# Substitutions in a minibinder against YceI

The target is the polyisoprenoid-binding protein YceI from Rhodobacterales: MMRPALVLAGIIAAGPAIAQDLAMDTTKTDLATLQPGTYRLDQAHSSLIFAVDHIGISIFRASFDSFTATLEMDPADPGTAKLSATIDVASLDIPTPEPEGFRAMLTTAPWFDLTNHPEIILVSTAIRLTGEKAAEVEAVLTINGTSAPITMSVTALGGWVGNQYDPNARIGFHAEGRFSRSAVGFDVGLPPPGTTMGVADEVSFSVDAEFTGPPWEG

The starting design is an 88-residue minibinder: MSAMDEFYLKIMQHFLDFMENYMKEKNEENGDEEYAEEMKKYAEEFKKQAEAFKNGEITLDELFEFLLEYVEEFGLDDFFDLFFYFLI

In silico complex, binder last:
């Protein structure tokens, strides 16, 4: 049990000030006050969805339900941050009913090569601030062992510095981007030039990510 | 050869690649090296048939017929239907 004596002392000593902190609007937290260090993805409060056009008349959407990420950052100097993420290919999740074997097909080369490349990898290469809570992130994306550069637009949605009752810092992000799947060698079903037959080259994606950071040092 | 003929040829080539990988994974689980060797023989023959198609010696339908006989031999008909249905 973590700090039972501190909890009691904190309640007695921290009356109105603790109540005000607990009622604080996390969307207005000054993110520069968050502790520098290692921030780790909280998968329970995160999601990753991607989409591609099918024959130009519908959008196929799916998710990866299991991924991890580590963000090394000083929230007071966020342009120096470094992001590393790993997506479990086996966690591919298709929300509509599917024929038997469809998942096995999509996770066998030349689709996703689960056996030889069980993880999709993303590593940031540059972060450029575009606003108070906004950045453009350049990264290298690796699928099936083939790498290509991508960019994504990232917005910080809010944060939590922690306290004696819930000590770990938290920060939430929304990220969006697009990439060419042929650039990573994922070229099954590419439409012939000038047509919409097949599955489009452009993949769009959306990530909502909450990270847990260093503890409050009260 | 039309853009659509090329599209179908590429899908058939990708499906053969899928068959090879799928059967390799199943052979590793089951230890059935005979299917692995048979797969290689069919893959080599498909390459010859694909060249014949590119050279105008056989039709696209004849190439599909060859692939279908191979697919049936390995019991992968359902994957064949899914592969083409999903892409087209």
């Amino acid at each position: 049990m973590m700090r039972p004596a501190l909890v009691l002392a904190g309640i007695i000593a921290a009356g109105p000030a603790i109540a005000q902190d607990l009622a604080m609007d996390t969307t207005k937290t000054d993110l520069a006050t968050l502790q520098p260090g290692t921030y780790r993805l909280d998968q329970a409060h995160s999601s990753l969805i991607f989409a591609v056009d099918h024959i130009g008349i519908s959008i196929f959407r799916a998710s990866f339900d299991s991924f991890t990420a580590t963000l090394e950052m000083d929230p007071a100097d966020p342009g120096t941050a470094k992001l590393s993420a790993t997506i479990d290919v086996a966690s591919l999740d298709i929300p509509t009913p599917e024929p038997e074997g469809f998942r096995a097909m999509l996770t066998t080369a030349p689709w996703f090569d689960l056996t030889n490349h069980p993880e999709i990898i993303l590593v940031s290469t540059a972060i450029r601030l575009t606003g108070e809570k906004a950045a453009e992130v350049e990264a290298v994306l690796t699928i099936n062992g083939t790498s290509a550069p991508i960019t994504m637009s990232v917005t910080a949605l809010g944060g939590w510095v922690g306290n004696q009752y819930d000590p770990n810092a938290r920060i939430g992000f929304h990220a969006e981007g697009r990439f060419s799947r042929s650039a990573v060698g994922f070229d099954v079903g590419l439409p012939p030039p000038g047509t919409t037959m097949g599955v489009a080259d452009e993949v769009s994606f959306s990530v909502d990510a909450e990270f847990t950071g260093p503890p409050w040092e009260g | 050869m039309s853009a659509m003929d090329e599209f179908y040829l590429k899908i058939m080539q990708h499906f053969l690649d899928f068959m090879e990988n799928y059967m390799k994974e199943k052979n590793e689980e089951n230890g059935d090296e005979e299917y692995a060797e048979e797969m290689k023989k069919y893959a080599e023959e498909f390459k010859k048939q694909a060249e014949a198609f590119k050279n105008g010696e056989i039709t696209l339908d004849e190439l599909f017929e060859f692939l279908l006989e191979y697919v049936e031999e390995f019991g992968l008909d359902d994957f064949f239907d899914l592969f083409f249905y999903f892409l087209i």

The site includes a helical stretch of the target from G101 to L106, the loop after it carrying P110 and W111, strand residues H54 and F60, and loop residues between D187 and V199. The binder meets it with helices 1 and 4.

All structures and changes in binding described here are computed by a model, and none is measured. Each step makes one or more substitutions in the parent, the best design so far.

## Hydrophobic side chains of helices 1 and 4

Problem 1. Binder L9, in helix 1, has no steady contact with the target. After L9->A, is the binder predicted to attach better?

Solution. No, it is predicted to attach far less well, and the model cannot place it with confidence. Interface contacts do not explain this. The leucine may support the binder's own fold, where alanine would leave a gap.

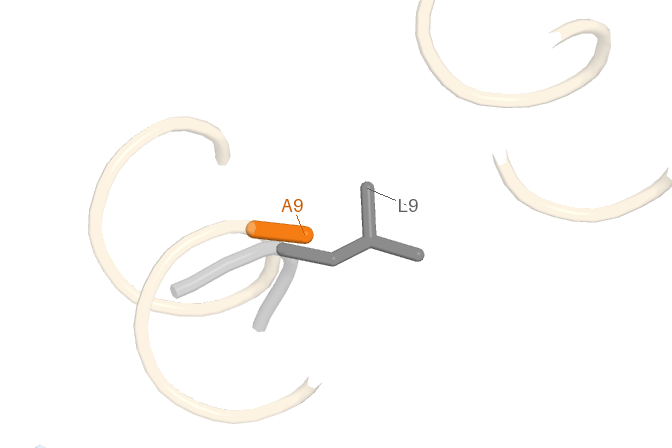
L9->A, with no target residue near enough to draw; close-ups show the old side chain in gray, the new one in orange and target residues in blue. These views use one predicted model apiece and draw its polar contacts as dashes; the text goes by what most predictions agree on, which may be fewer bonds.

Problem 2. Binder F79, in helix 4, rests against target G101 and M105. Does F79->N weaken the modelled interaction?

Solution. No, it is essentially unaffected, and the parent stays. N79 only grazes target M105, while contacts rearrange around binder L82, F86 and L87. The ring at 79 appears dispensable, perhaps because these neighbors compensate.

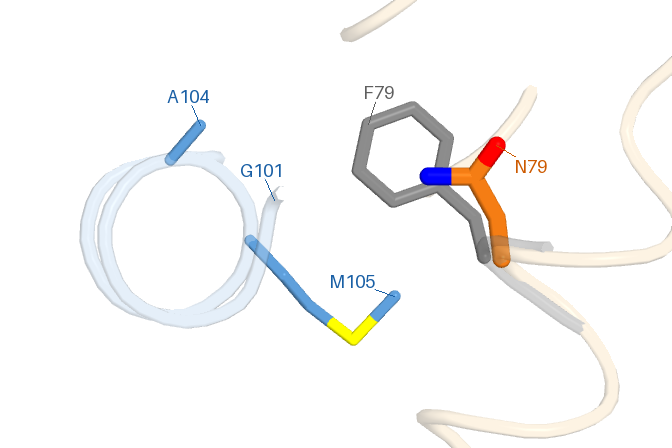
F79->N beside target G101, A104 and M105.

Problem 3. Binder F7, in helix 1, lies against target G189, L190, P192, M197 and G198. How does F7->M compare with the parent in predicted affinity?

Solution. It falls short. M7 keeps only target P192 and M197, and binder M4 loses target M197. Methionine is hydrophobic, but a narrow, flexible chain probably covers this loop less well than a flat ring.

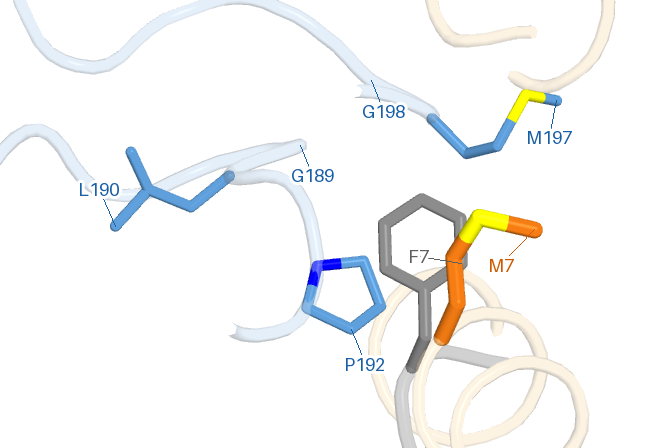
F7->M with target G189, L190, P192, M197 and G198.

Problem 4. Binder F83, in helix 4, touches target M105, W111 and V188. Could F83->L weaken the interaction?

Solution. Yes, the model expects a large loss and finds no reliable pose. That leaves no new contacts to inspect, but F83 spans three separate parts of the site, and leucine may be too small to do so.

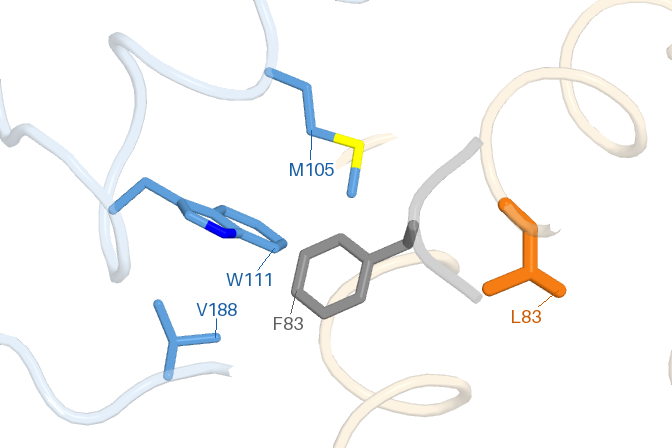
F83->L among target M105, W111 and V188.

Problem 5. Binder F18, in helix 1, sits on target M105 and T108. After F18->R, is the binder expected to attach better?

Solution. No, predicted attachment is far poorer, and the binder's placement becomes uncertain. Arginine probably brings a charge into nonpolar packing around target M105, where giving up its water would be costly.

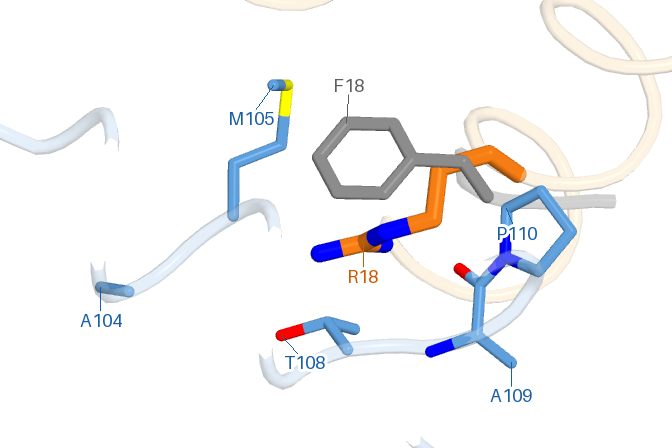
F18->R near target A104, M105, T108, A109 and P110.

## Around target P110 and the helix before it

Problem 6. Binder D17, in helix 1, touches target P110. Does D17->E weaken the predicted interaction?

Solution. No, the predicted interaction tightens, and this design becomes the parent. E17 still touches only target P110, so no new partner explains the gain. Its extra methylene may fit the proline better, and glutamate also favors a helix more than aspartate does.

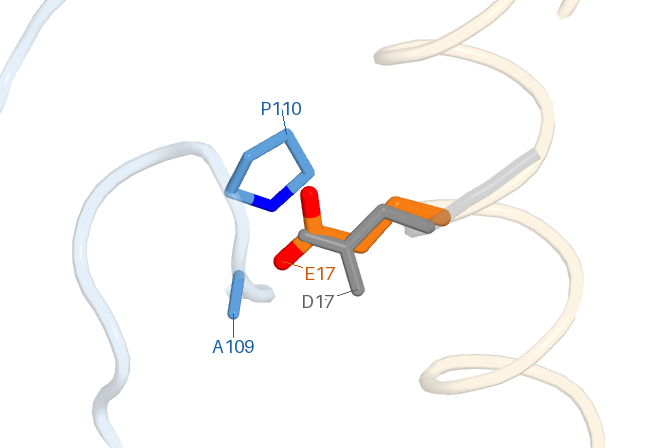
D17->E beside target A109 and P110.

Problem 7. Binder E17 now lies on target P110. How does E17->M compare with the parent in computed affinity?

Solution. It matches the parent closely and is not kept. M17 touches the same proline, which suggests that the negative charge is unnecessary.

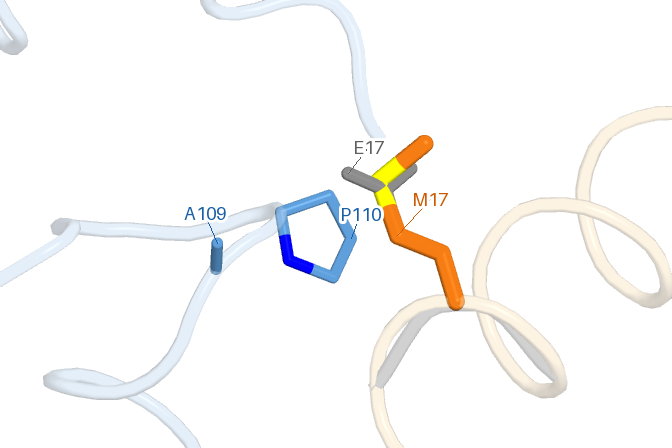
E17->M beside target A109 and P110.

Problem 8. Binder E17 touches target P110, E25 in helix 1 grazes target T115, and L82 in helix 4 meets target P99, G101 and F102. Could E17->D, E25->Q and L82->F together weaken the interaction?

Solution. Yes, they are predicted to weaken it greatly. D17 and Q25 keep the same partners, while F82 trades target P99 and G101 for M105. Binder F79, F83 and F86 lose target G101, V188 and M105, respectively. The larger ring may displace helix 4, but this step also undoes the gain at 17, and the effects cannot be separated.

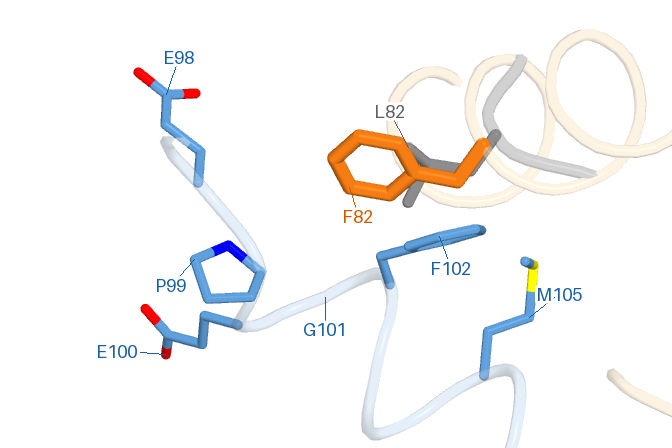
L82->F with target E98, P99, E100, G101, F102 and M105.

Problem 9. The parent retains E17 against target P110. After E17->F, does the modelled binder attach better?

Solution. No, it is predicted to attach about as before, so E17 stays. F17 reaches target A109 as well as P110, but binder N21 loses its hydrogen bond to the backbone of target A109. The two changes may cancel.

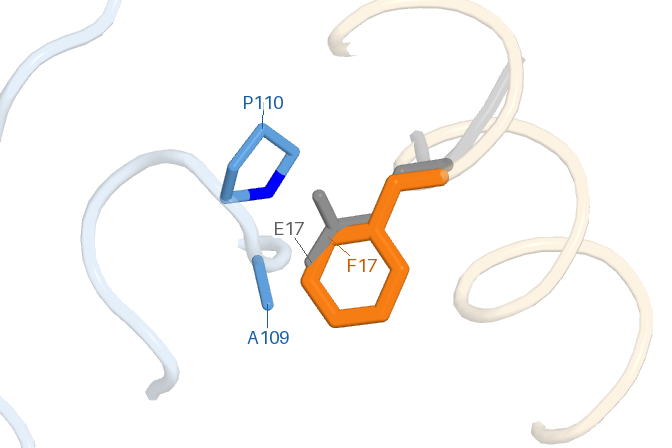
E17->F beside target A109 and P110.

## The W111 patch and its neighbors

Problem 10. Binder L87, at the end of helix 4, contacts target W111, V188 and G189. Does L87->I weaken the computed interaction?

Solution. No, the model has it tightening, and I87 joins E17 in the parent. I87 keeps target W111 and G189, gives up V188, and hydrogen-bonds through its backbone to target H54. The branched side chain may seat the helix end better. The hydrogen bond alone is a doubtful explanation, since L87 forms it in step 2 without an overall gain.

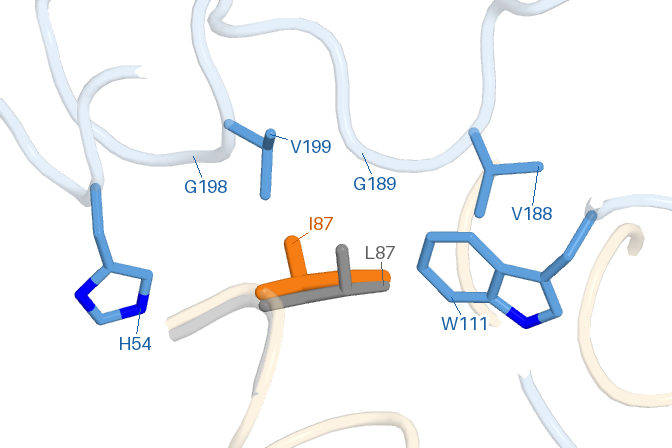
L87->I with target H54, W111, V188, G189, G198 and V199.

Problem 11. Binder I87 touches target W111 and G189, with its backbone bonded to target H54. How does I87->Y compare with the parent in predicted affinity?

Solution. It falls far short. Y87 hydrogen-bonds to target W111 and adds V188 and V199, and binder F18 also reaches W111. However, the bond from 87 to target H54 goes, binder F83 loses target V188, and binder F86 loses target M105 and W111. The bulky ring seems to make its contacts at its neighbors' expense.

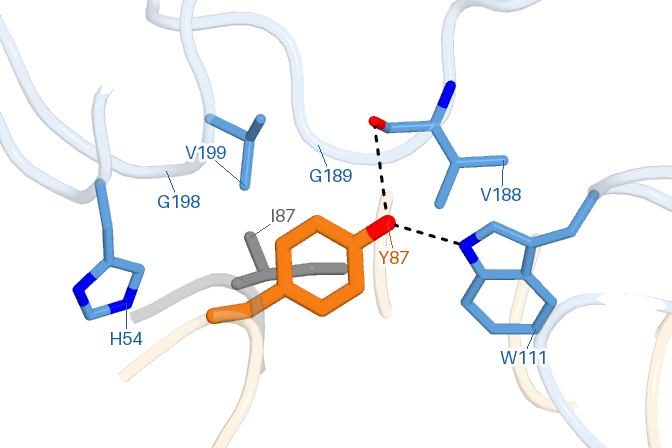
I87->Y with target H54, W111, V188, G189, G198 and V199.

Problem 12. Binder F83 still bridges target M105, W111 and V188. Could F83->K weaken the interaction?

Solution. Yes, it likely weakens it severely, and the predicted pose shifts. K83 finds no lasting partner, binder H14 loses its packing on target D187, and binder F86 loses target H54 and F60. New contacts from binder F18 and I88 do not make up for this. Together with step 4, the result suggests that 83 needs both bulk and nonpolar character.

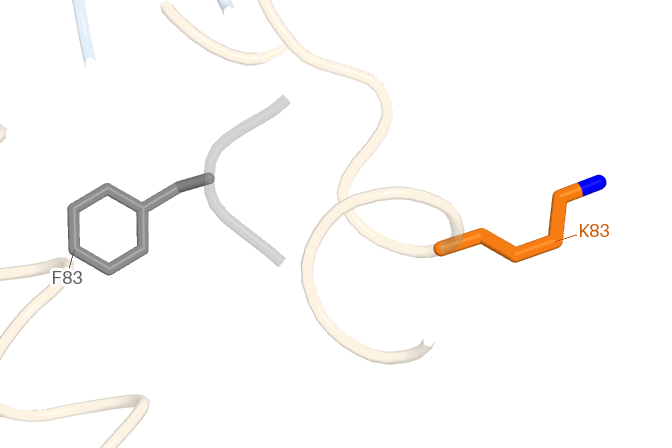
F83->K, with the parent superimposed on the variant's pose and no target residue near enough to draw.

Problem 13. Binder E17 remains on target P110. After E17->L, is the binder predicted to attach better?

Solution. No, about as before, and the parent is unchanged. L17 touches the same proline. Glutamate, methionine, phenylalanine and leucine all fare alike, so reach or helix preference probably matters more here than polarity.

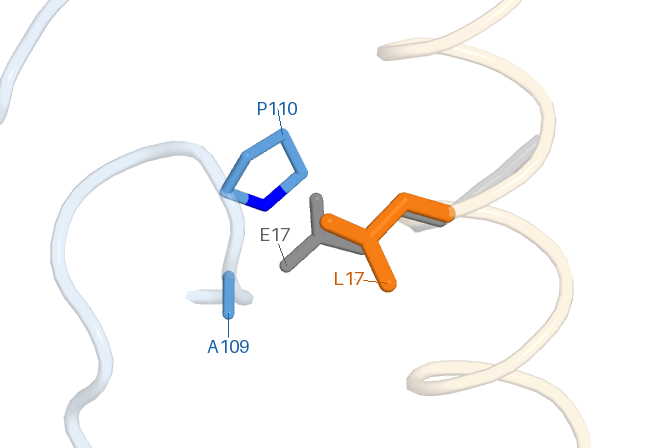
E17->L beside target A109 and P110.

## The D187 to V199 loop and the rest of the site

Problem 14. Binder H14, in helix 1, touches target P110 and V188 and hydrogen-bonds to D187. Binder F86, in helix 4, contacts target F60, F102, M105, L106 and W111, with its backbone bonded to H54. The binder's terminal I88 touches target M197. Do H14->K, F86->T and I88->R together weaken the modelled interaction?

Solution. No, it is essentially unaffected, and none is carried forward. K14 forms a salt bridge with target D187. T86 keeps the backbone bond but loses target F60 and L106, while R88 only brushes target H54, I55 and M197. Binder F7 also loses target G189 and L190. The salt bridge may offset the reduced packing, though no substitution is tested alone.

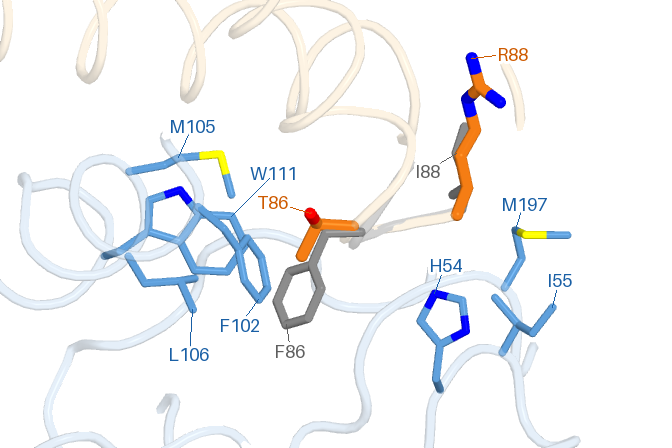
F86->T and I88->R with target H54, I55, F102, M105, L106, W111 and M197.

Problem 15. Binder F7 covers the loop around target P192, E25 hydrogen-bonds to target T115, and L82 touches target P99, F102 and M105. How does the variant with F7->D, E25->P and L82->N compare with the parent in expected affinity?

Solution. It falls far below the parent. D7 retains only target P192, and P25 has no steady contact. N82 keeps target P99 and hydrogen-bonds to the backbone of E100, but leaves F102 and M105. Binder F79 loses target G101 and M105, and binder I87 loses its bond to target H54. Two nonpolar side chains have become polar and a proline has entered a helix, and any of these could contribute.

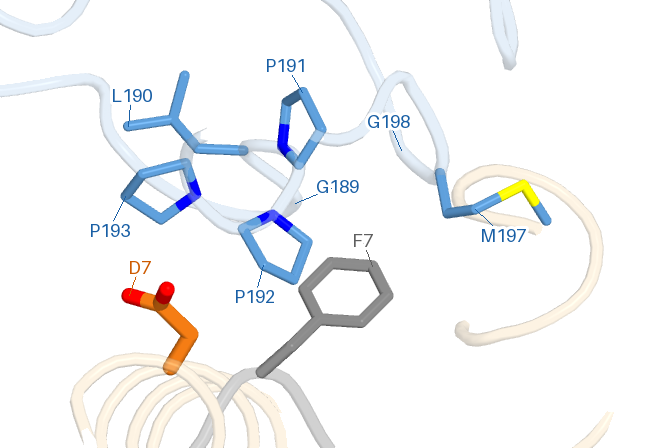
F7->D with target G189, L190, P191, P192, P193, M197 and G198.

Problem 16. The ring of binder F7 meets target G189, L190, P192, M197 and G198. Could F7->Y weaken the interaction?

Solution. Yes, the prediction is that it does, so F7 stays. Y7 loses both glycines. Binder F86 loses target H54, F60 and M105 while gaining P99, and binder F18 and I87 pick up target W111 and F102, respectively. The added hydroxyl may keep the ring from lying close to the loop, nudging the rest of the binder.

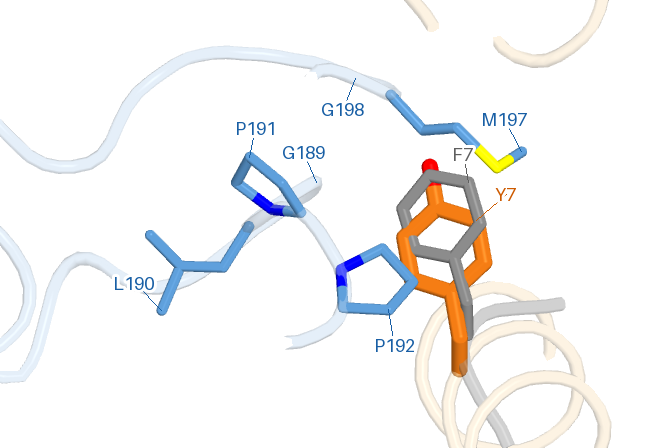
F7->Y with target G189, L190, P191, P192, M197 and G198.

Problem 17. Binder H14 touches target P110 and V188 and hydrogen-bonds to D187. Binder E25 hydrogen-bonds to target T115, and binder F79 rests on target G101 and M105. After H14->K, E25->I and F79->W, is the binder predicted to attach better?

Solution. Yes, predicted attachment improves, and all three are kept. K14 forms a salt bridge with target D187, I25 only grazes target T115, and W79 keeps the partners of F79. Binder F86 gains target V199, while binder L82 loses target P99. The charge pair and the broader ring are plausible contributors, as is removing an acid that lies near target D113 in the starting design. None can take the credit alone.

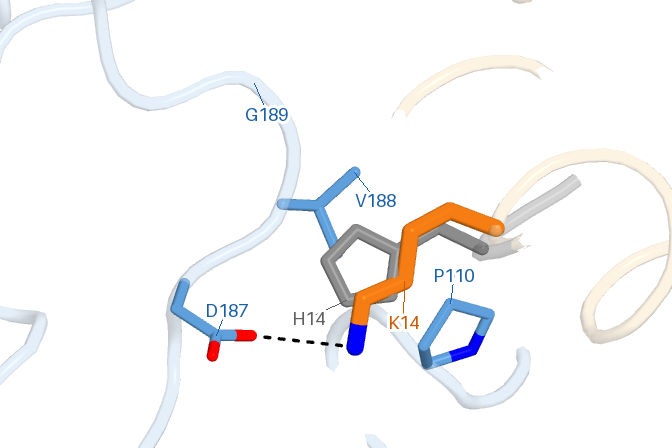
H14->K with target P110, D187, V188 and G189.

## The resulting design and what the site favors

The best design carries H14->K, D17->E, E25->I, F79->W and L87->I. It is predicted to bind far better than the starting design, and its interface is modelled with confidence.

Its sequence is: MSAMDEFYLKIMQKFLEFMENYMKIKNEENGDEEYAEEMKKYAEEFKKQAEAFKNGEITLDELFEFLLEYVEEFGLDDWFDLFFYFII

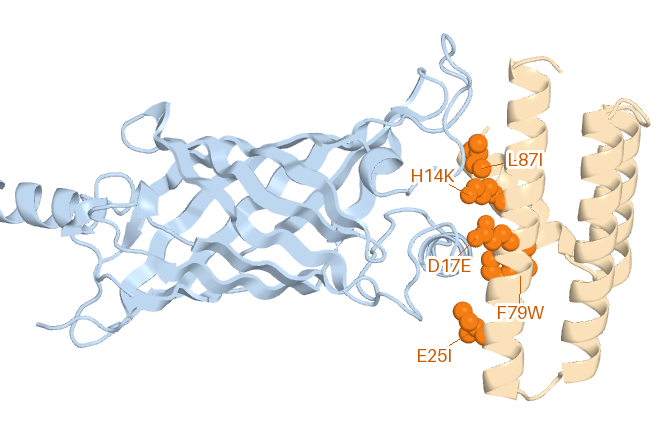
The whole final complex, with the target in pale blue, the binder in pale orange and side chains that differ from the start as orange spheres.

The predictions favor a largely nonpolar interface carried by binder F83 across target M105, W111 and V188, binder F18 on target M105 and T108, and binder F7 against the loop around target P192. Phenylalanine is the best residue tried at each. Binder F86 also packs widely, although threonine is tolerated there alongside other substitutions. At binder 87, isoleucine is preferred beside target W111.

The edges allow more variety. Binder 17 favors a side chain longer than aspartate over target P110, and binder 79 accepts either a ring or asparagine. Lysine at binder 14 pairs with target D187, though its separate benefit is untested, as is that of I25 or W79.

The predictions argue against positive charges at binder 18 and 83, leucine at 83, methionine or tyrosine at 7, and tyrosine at 87. They also favor keeping L82, whose replacements appear only in combinations that fare badly, and L9, which seems to matter without any steady contact with the target.